Tuning a minibinder against an LprI-like protein

The binder covers a largely helical surface of its target, the lysozyme inhibitor LprI-like N-terminal domain-containing protein from Aurantimonas sp. 22II-16-19i. Leucines, isoleucines and a valine form a nonpolar patch there, bordered by threonines, acidic side chains and a short loop. The structures are models, and every verdict on binding is a prediction calculated from them, with nothing measured.

Target sequence: MRRRPLARLSIMVAIIASGFGLQVTPTLAAEPAASDVAALRTCLEGSDEAACIGTLSDPCQERPDGSTTMGIAACLQEEQEAWDVILNERYKDAMSDARATDERLPEMGIDPDAAETLRAAQRAWIAYRDAECQRLYVANSEGTIRSIVYASCLNEMTARRAIDLRPQEM

Starting binder, 63 residues: QDEYDEESFYEFLQELLIRLQKEGFNPFPNPTLEDAKKFASDPNKAALTRFVRRKFERKYGSQ

Predicted starting complex, target first:
């Protein structure tokens, strides 16, 4: 079973046709504030990266309407979107490194599949995250808590993947 | 040995469950401390329980 949840963006073709000078913020409600992403990057400079999970959604839940079921889920989704920015940046950097490795491997007599295996791993991870969080949503179908369980699952898994893709010093 | 007061964590979780009950959280019509402990041990709630635990530790762990 292959799923490619690509291109979720509701893109207006007319905007693209206007020559990219009109880069409407692609997701007004979902545009992660630059300050949100910067706050996560700053937290990630510390020694306990896993403690960063929840640091955006916690104060969000203290805002008006942030303490309801819908509000808590929205706060978690907002944090997950900020983690997704970091994840995509790190994945891009990891792919660049993998391609550089693949340029060196043939000289050592090794098959050059670093980029291919990284891409396959990322696609499998996306499919697993989406399926597992959906499973938890269904497993909690008897109450409105299911939305918070789902959003917690997505946020934690996205954050942990972003953390795991951190460049390692050699 | 009292690195985090587990009973205080379950009380914190109980408060969340009580608040969410007003919105139709039905398995616990009047969430008790024991209901919070059962919730926290349910593997289908583990992601949420971990989220709540991180929140608890941030709020109380530096005090």
């Amino acid at each position: 079973m292959r799923r490619r949840p690509l291109a979720r963006l509701s893109i207006m073709v007319a905007i693209i046709a206007s020559g990219f000078g009109l880069q409407v913020t692609p997701t007004l409600a979902a545009e992660p504030a630059a300050s949100d992403v910067a706050a996560l990057r700053t937290c990630l400079e510390g020694s306990d990266e896993a403690a960063c999970i929840g640091t955006l959604s916690d104060p969000c839940q203290e805002r008006p309407d942030g303490s309801t079921t819908m509000g808590i889920a929205a706060c978690l989704q907002e944090e997950q979107e900020a983690w997704d920015v970091i994840l995509n940046e790190r994945y891009k950097d990891a792919m660049s490194d993998a391609r550089a490795t693949d340029e060196r491997l043939p000289e050592m007599g090794i098959d050059p599949d670093a980029a291919e295996t990284l891409r396959a791993a990322q696609r499998a991870w996306i499919a697993y995250r989406d399926a597992e969080c959906q499973r938890l949503y269904v497993a909690n179908s008897e109450g409105t808590i299911r939305s918070i369980v789902y959003a917690s699952c997505l946020n934690e898994m996205t954050a942990r993947r972003a953390i795991d893709l951190r460049p390692q010093e050699m | 040995q009292d690195e985090y007061d587990e009973e205080s964590f379950y009380e914190f979780l109980q408060e969340l469950l009580i608040r969410l009950q007003k919105e139709g959280f039905n398995p616990f019509p009047n969430p008790t401390l024991e209901d919070a402990k059962k919730f926290a041990s349910d593997p289908n709630k583990a992601a949420l329980t971990r989220f709540v635990r991180r929140k608890f530790e941030r709020k109380y762990g530096s005090q």

The binder's third helix makes most of the contacts, setting Leu48 against target Ile145, Ile148 and Val149 and pairing arginines with target Asp58 and Glu156. Its first helix reaches target Thr68 and Thr69. Below, residues are the binder's unless marked as the target's. Each design is built on and compared with the reference, meaning the best design so far, and its changes are dropped unless it becomes the new reference.

Computed against the starting design, E23M, F51M and R58I are strongly negative for binding. Met23 cannot reproduce the side-chain hydrogen bonds of Glu23 to target Thr69, nor Ile58 the salt bridge of Arg58 to target Asp58. The Phe51 ring, which lies against target Gln61 and Leu76, also goes. No reliable pose emerges, so the blame cannot be divided.

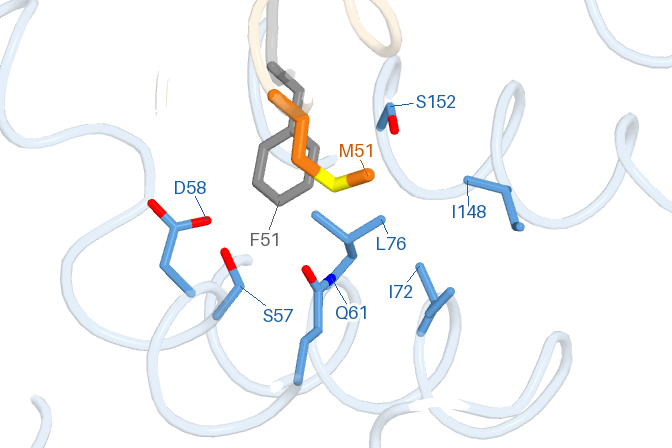
F51M near target Gln61 and Leu76, with the old side chain gray, the new one orange and target residues blue. Dashes in these pictures mark polar contacts in a single prediction; the text counts only contacts that most of the models share.

In the R19V, L20W, R58Y variant, predicted recognition of the target is poorer. In the reference, Arg19 only grazes the target, Leu20 rests on target Ile148, and Arg58 hydrogen bonds to the backbone of target Ala51, Ile53 and Gly54. The variant's placement is uncertain, but tryptophan may be too bulky, and tyrosine lacks arginine's charge and multiple donors.

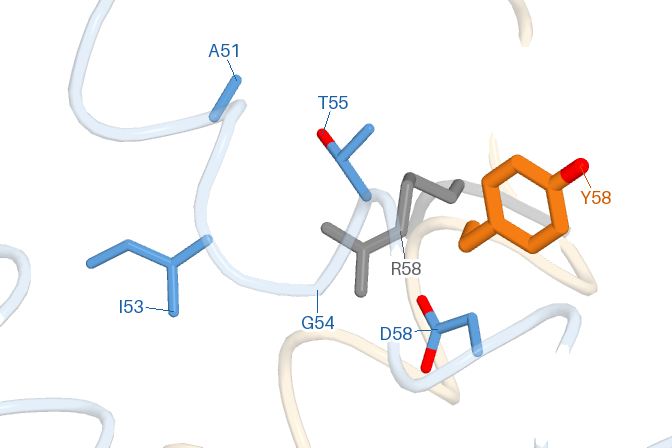
R58Y beside target Ala51, Ile53, Gly54 and Asp58.

With N44L and F51M, modelled target engagement is greatly improved. Leu44 gives up the asparagine's contacts with target Arg135 and Leu136 but keeps those with target Ala139 and Asn140. Met51 stays on target Leu76 and leaves target Gln61. A flexible nonpolar chain may fit there better than a rigid ring, though the contacts hardly explain so large a gain. This design becomes the reference.

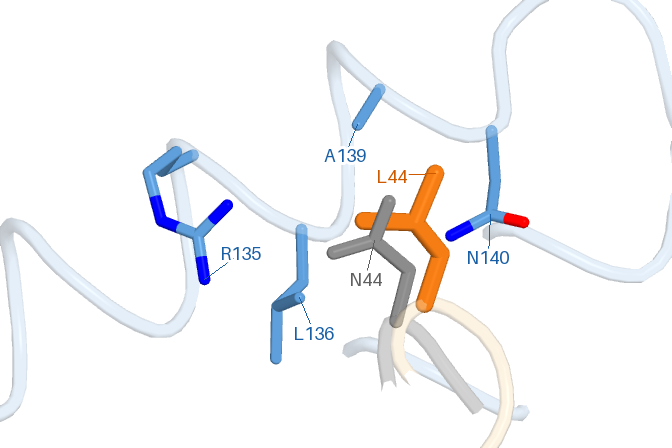
N44L among target Arg135, Leu136, Ala139 and Asn140.

Following N26L, L44Q and K55Y, predicted binding is sharply reduced. Asn26 is peripheral, whereas Leu44 touches target Ala139, and Lys55 lies against target Asp58 while hydrogen bonding to target Gln61. Removing a positive charge beside an acid could be costly, but the new complex is too uncertain to tell.

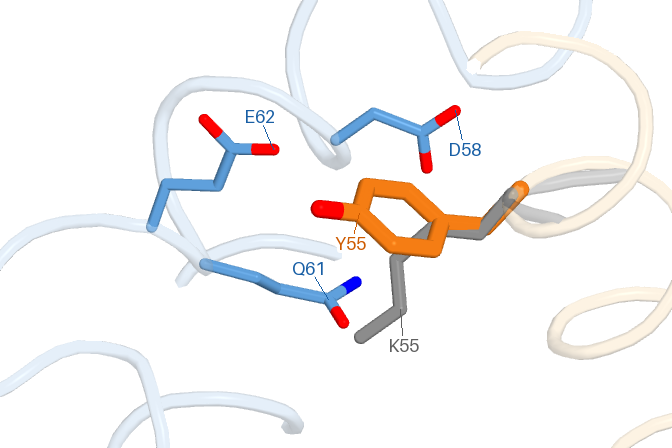
K55Y near target Asp58, Gln61 and Glu62, with the variant laid onto the earlier pose.

Computed against the reference, L16F and F25T are negative for binding. Phe16 sits against target Ile72, which leucine only brushes. Phe25 bonds through its backbone to target Thr144, and Thr25 keeps a bond there while adding one to target Thr69. Lys45 loses its packing against target Asn140, but these mostly favorable-looking shifts leave the decline unexplained.

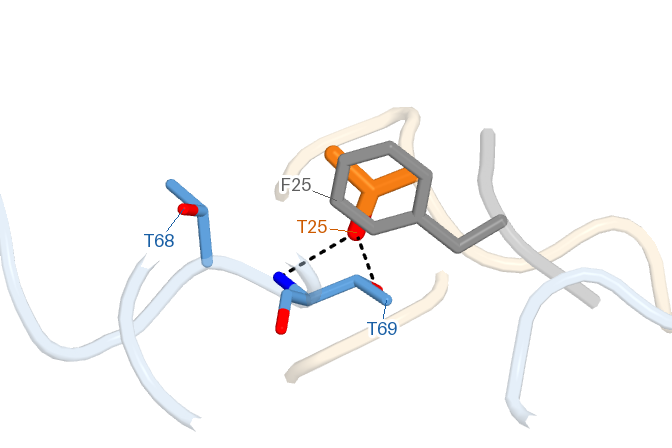
F25T beside target Thr68 and Thr69, with the old binder laid onto the new pose.

In the F25G, K45N variant, recognition is expected to be poorer. The backbone bond from position 25 moves from target Thr144 to Ile145. Lys45 hydrogen bonds to target Asn140 and leans on target Ile145, while the shorter Asn45 scarcely reaches the surface. Lost reach and a floppier glycine loop are both plausible costs.

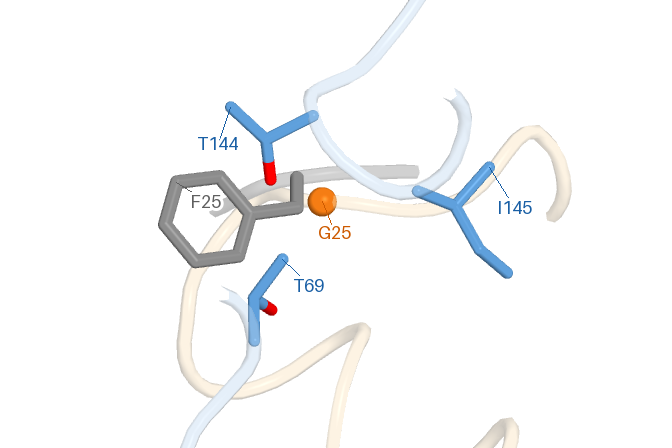
F25G near target Thr69, Thr144 and Ile145.

With F25L and L44N, predicted engagement is comparable to the reference, which stays in place. Leu25 keeps the backbone bond to target Thr144, and Asn44 recovers its contacts with target Arg135 and Leu136. This hints that Met51 matters more than Leu44 in the earlier gain, although F25L prevents a clean comparison.

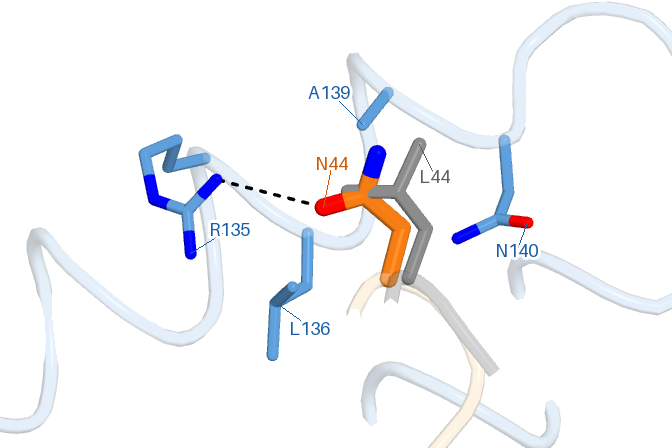
L44N among target Arg135, Leu136, Ala139 and Asn140.

Following K45N and M51Q, modelled binding is much reduced. Asn45 again loses the hydrogen bond to target Asn140. Gln51 still meets target Leu76 and adds a hydrogen bond to target Gln61, but that may not repay the cost of stripping water from an amide beside a leucine. Either change could contribute.

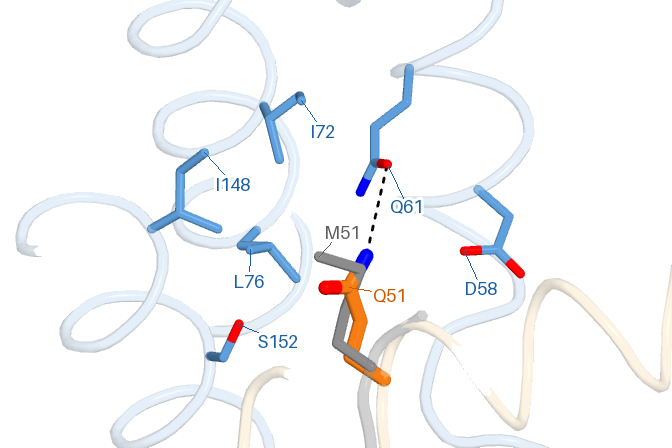
M51Q near target Gln61, Ile72, Leu76 and Ile148.

Computed against the reference, L20A, F25Y and K55M are strongly negative for binding. Alanine is probably too short to span target Thr69 and Ile148 as Leu20 does, and methionine cannot donate the hydrogen bond that Lys55 gives target Gln61. Without a trustworthy pose, the effect of the added hydroxyl at 25 is unknown.

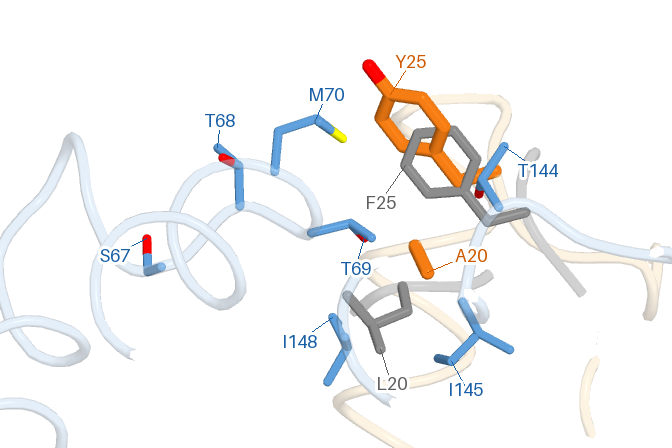
F25Y and L20A near target Thr69, Thr144, Ile145 and Ile148.

In the P27E, A47P, S62K variant, predicted recognition is better. Pro47 retains the alanine's contacts with target Ser152 and Cys153 and also reaches target Leu136. Proline is often tolerated near the start of a helix, and its ring offers extra nonpolar surface. Positions 27 and 62 make no lasting contact before or after, but indirect effects remain possible. All three changes enter the reference.

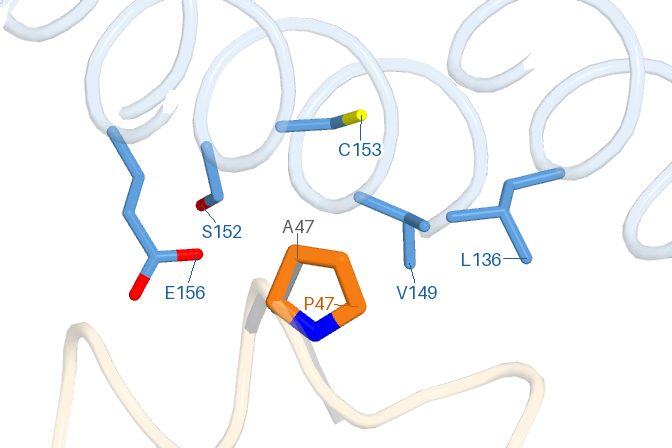
A47P beside target Leu136, Ser152 and Cys153.

With R19A, L20E and R50A, modelled engagement falls far below the reference. Position 19 is off the interface in both designs. Glu20 hydrogen bonds to target Thr69 but leaves target Ile148 and brings a charge against target Ile145, while Ala50 forfeits the salt bridge to target Glu156. Both a poorly solvated carboxylate and a lost ion pair could hurt.

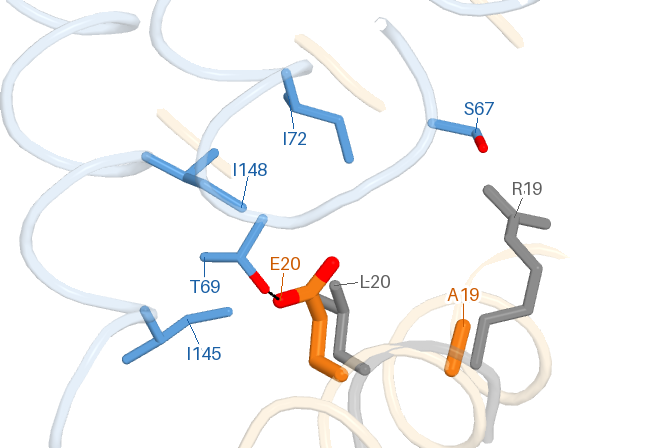
L20E and R19A near target Ser67, Thr69, Ile145 and Ile148.

Following L44N, P47A and M51F, which restore three starting residues, predicted binding is greatly reduced. Asn44 makes the same contacts as leucine, Ala47 loses target Leu136, and Phe51 touches target Ser57 and Gln61 as well as Leu76. Glu23 also loses a hydrogen bond to target Thr69. The ring's extra contacts may reflect crowding, though its effect is not isolated.

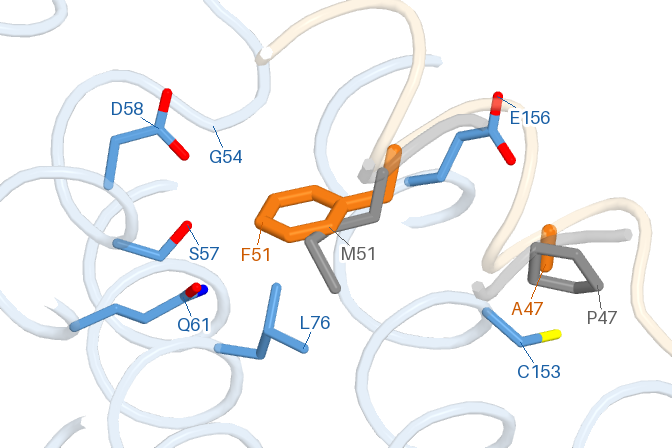
M51F and P47A with target Ser57, Gln61, Leu76 and Cys153.

Computed against the reference, E23Q and K55V are negative for binding. Gln23 preserves the hydrogen bonds to target Thr69 but no longer nestles against it, and a neutral amide is generally a weaker acceptor than a carboxylate. Val55 stays beside target Asp58, without a complementary charge or the bond to target Gln61.

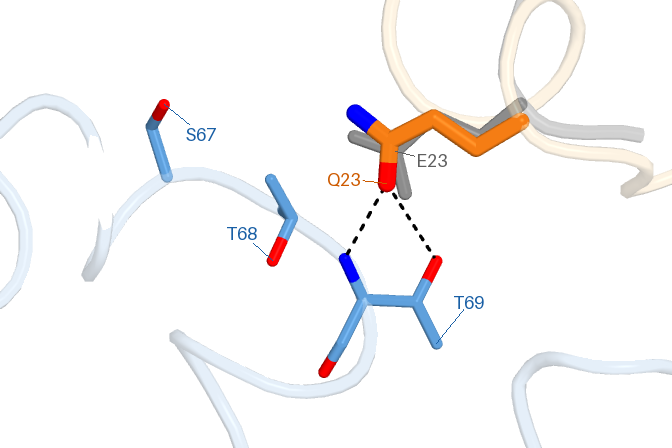
E23Q beside target Ser67, Thr68 and Thr69.

In the L44I, R54H variant, modelled recognition is poorer. Ile44 keeps the leucine's contacts and adds packing against target Asn140. His54 still touches target Ile53 but loses the arginine's salt bridge to target Glu156. That seems the likelier cost, histidine being shorter and mostly uncharged.

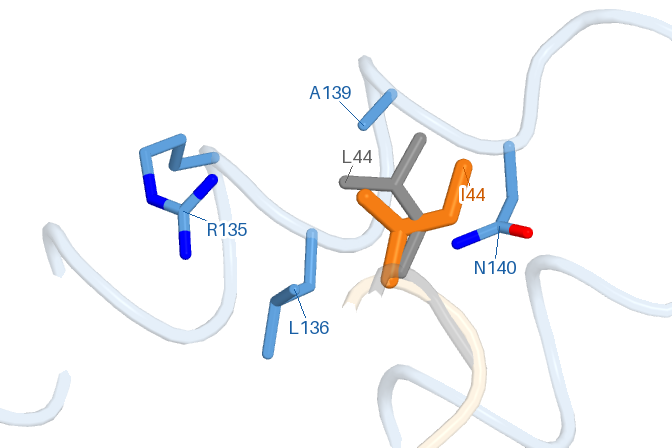
L44I near target Ala139 and Asn140.

With F25A and N26T, predicted engagement is improved. In the current reference, Phe25 leans on target Ile145. Ala25 instead tucks against target Thr69 and pairs backbone to backbone with both target Thr144 and Ile145, while Thr26 only skims the latter. Nearby, Arg19 gains a bond to the backbone of target Ser67, Leu20 shifts from target Ile148 to Ile145, and Glu27 meets target Glu142. The altered loop may settle closer without the looseness of glycine. Both changes join the reference.

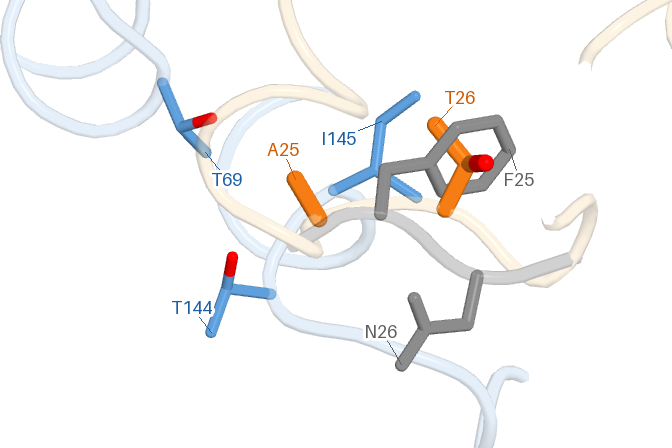
F25A and N26T beside target Thr69, Thr144 and Ile145.

Following R19S and E23R, binding is predicted to drop steeply. Ser19 loses the arginine's hold on target Ser67. Arg23 bonds to that serine but abandons target Thr69, as do Leu20 and Ala25. Replacing an acceptor with a long, positively charged donor apparently unseats this edge of the interface.

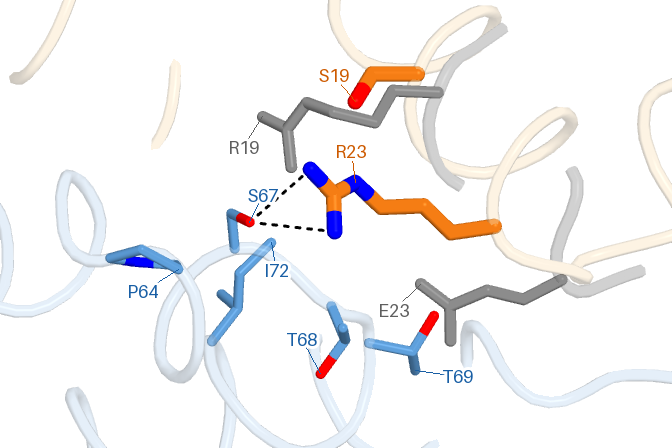
E23R and R19S near target Ser67, Thr68 and Thr69.

With R54N and R58I, modelled engagement is reduced. Asn54 makes no persistent contact, and Ile58 only brushes target Asp58. The salt bridges from these positions to target Glu156 and Asp58 disappear, along with the bonds to the backbone of target Ala51 and Ile53, which plausibly explains the loss.

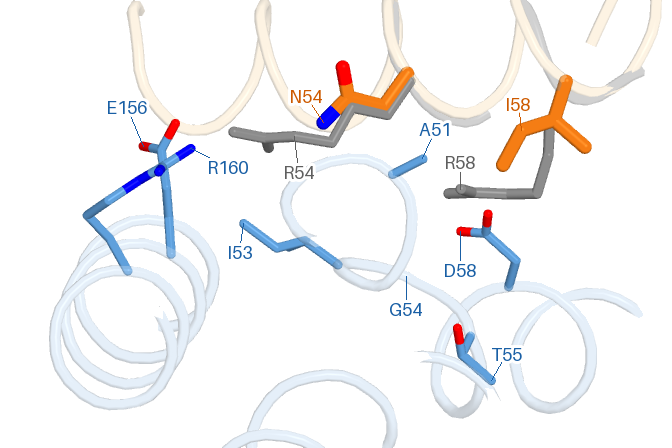
R58I and R54N with target Ala51, Ile53, Asp58 and Glu156.

The best design overall carries F25A, N26T, P27E, N44L, A47P, F51M and S62K. It has a confidently modelled interface and is predicted to bind far better than the start.

Final sequence: QDEYDEESFYEFLQELLIRLQKEGATEFPNPTLEDAKKFASDPLKAPLTRMVRRKFERKYGKQ

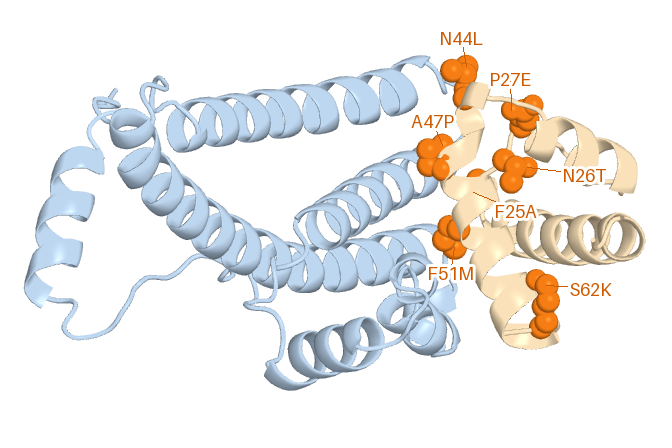
The final complex, with the target pale blue, the binder pale orange and side chains that differ from the start as orange spheres.

For this target, the predictions favor a nonpolar center: Leu20, Phe39 and Leu48 around target Ile145, a flexible Met51 on target Leu76, and a compact Pro47 against target Leu136, Ser152 and Cys153. Phe39 and Leu48 are never varied, so their case rests on contacts alone. The preferred loop has Ala25 and Thr26, with the alanine's backbone paired to target Thr144 and Ile145. Position 44 appears to accept either leucine or asparagine.

Around that center, the predictions favor long, charged side chains: Glu23 for target Thr69, Lys45 for target Asn140, Lys55 for target Gln61, Arg50 and Arg54 for target Glu156, and Arg58 for target Asp58 and the nearby backbone. They disfavor shortening or neutralizing these residues, reversing the charge at 23, putting a tiny, bulky or charged residue at 20, and placing phenylalanine or glutamine at 51. Since the changes all come in groups, each single-position preference remains an inference.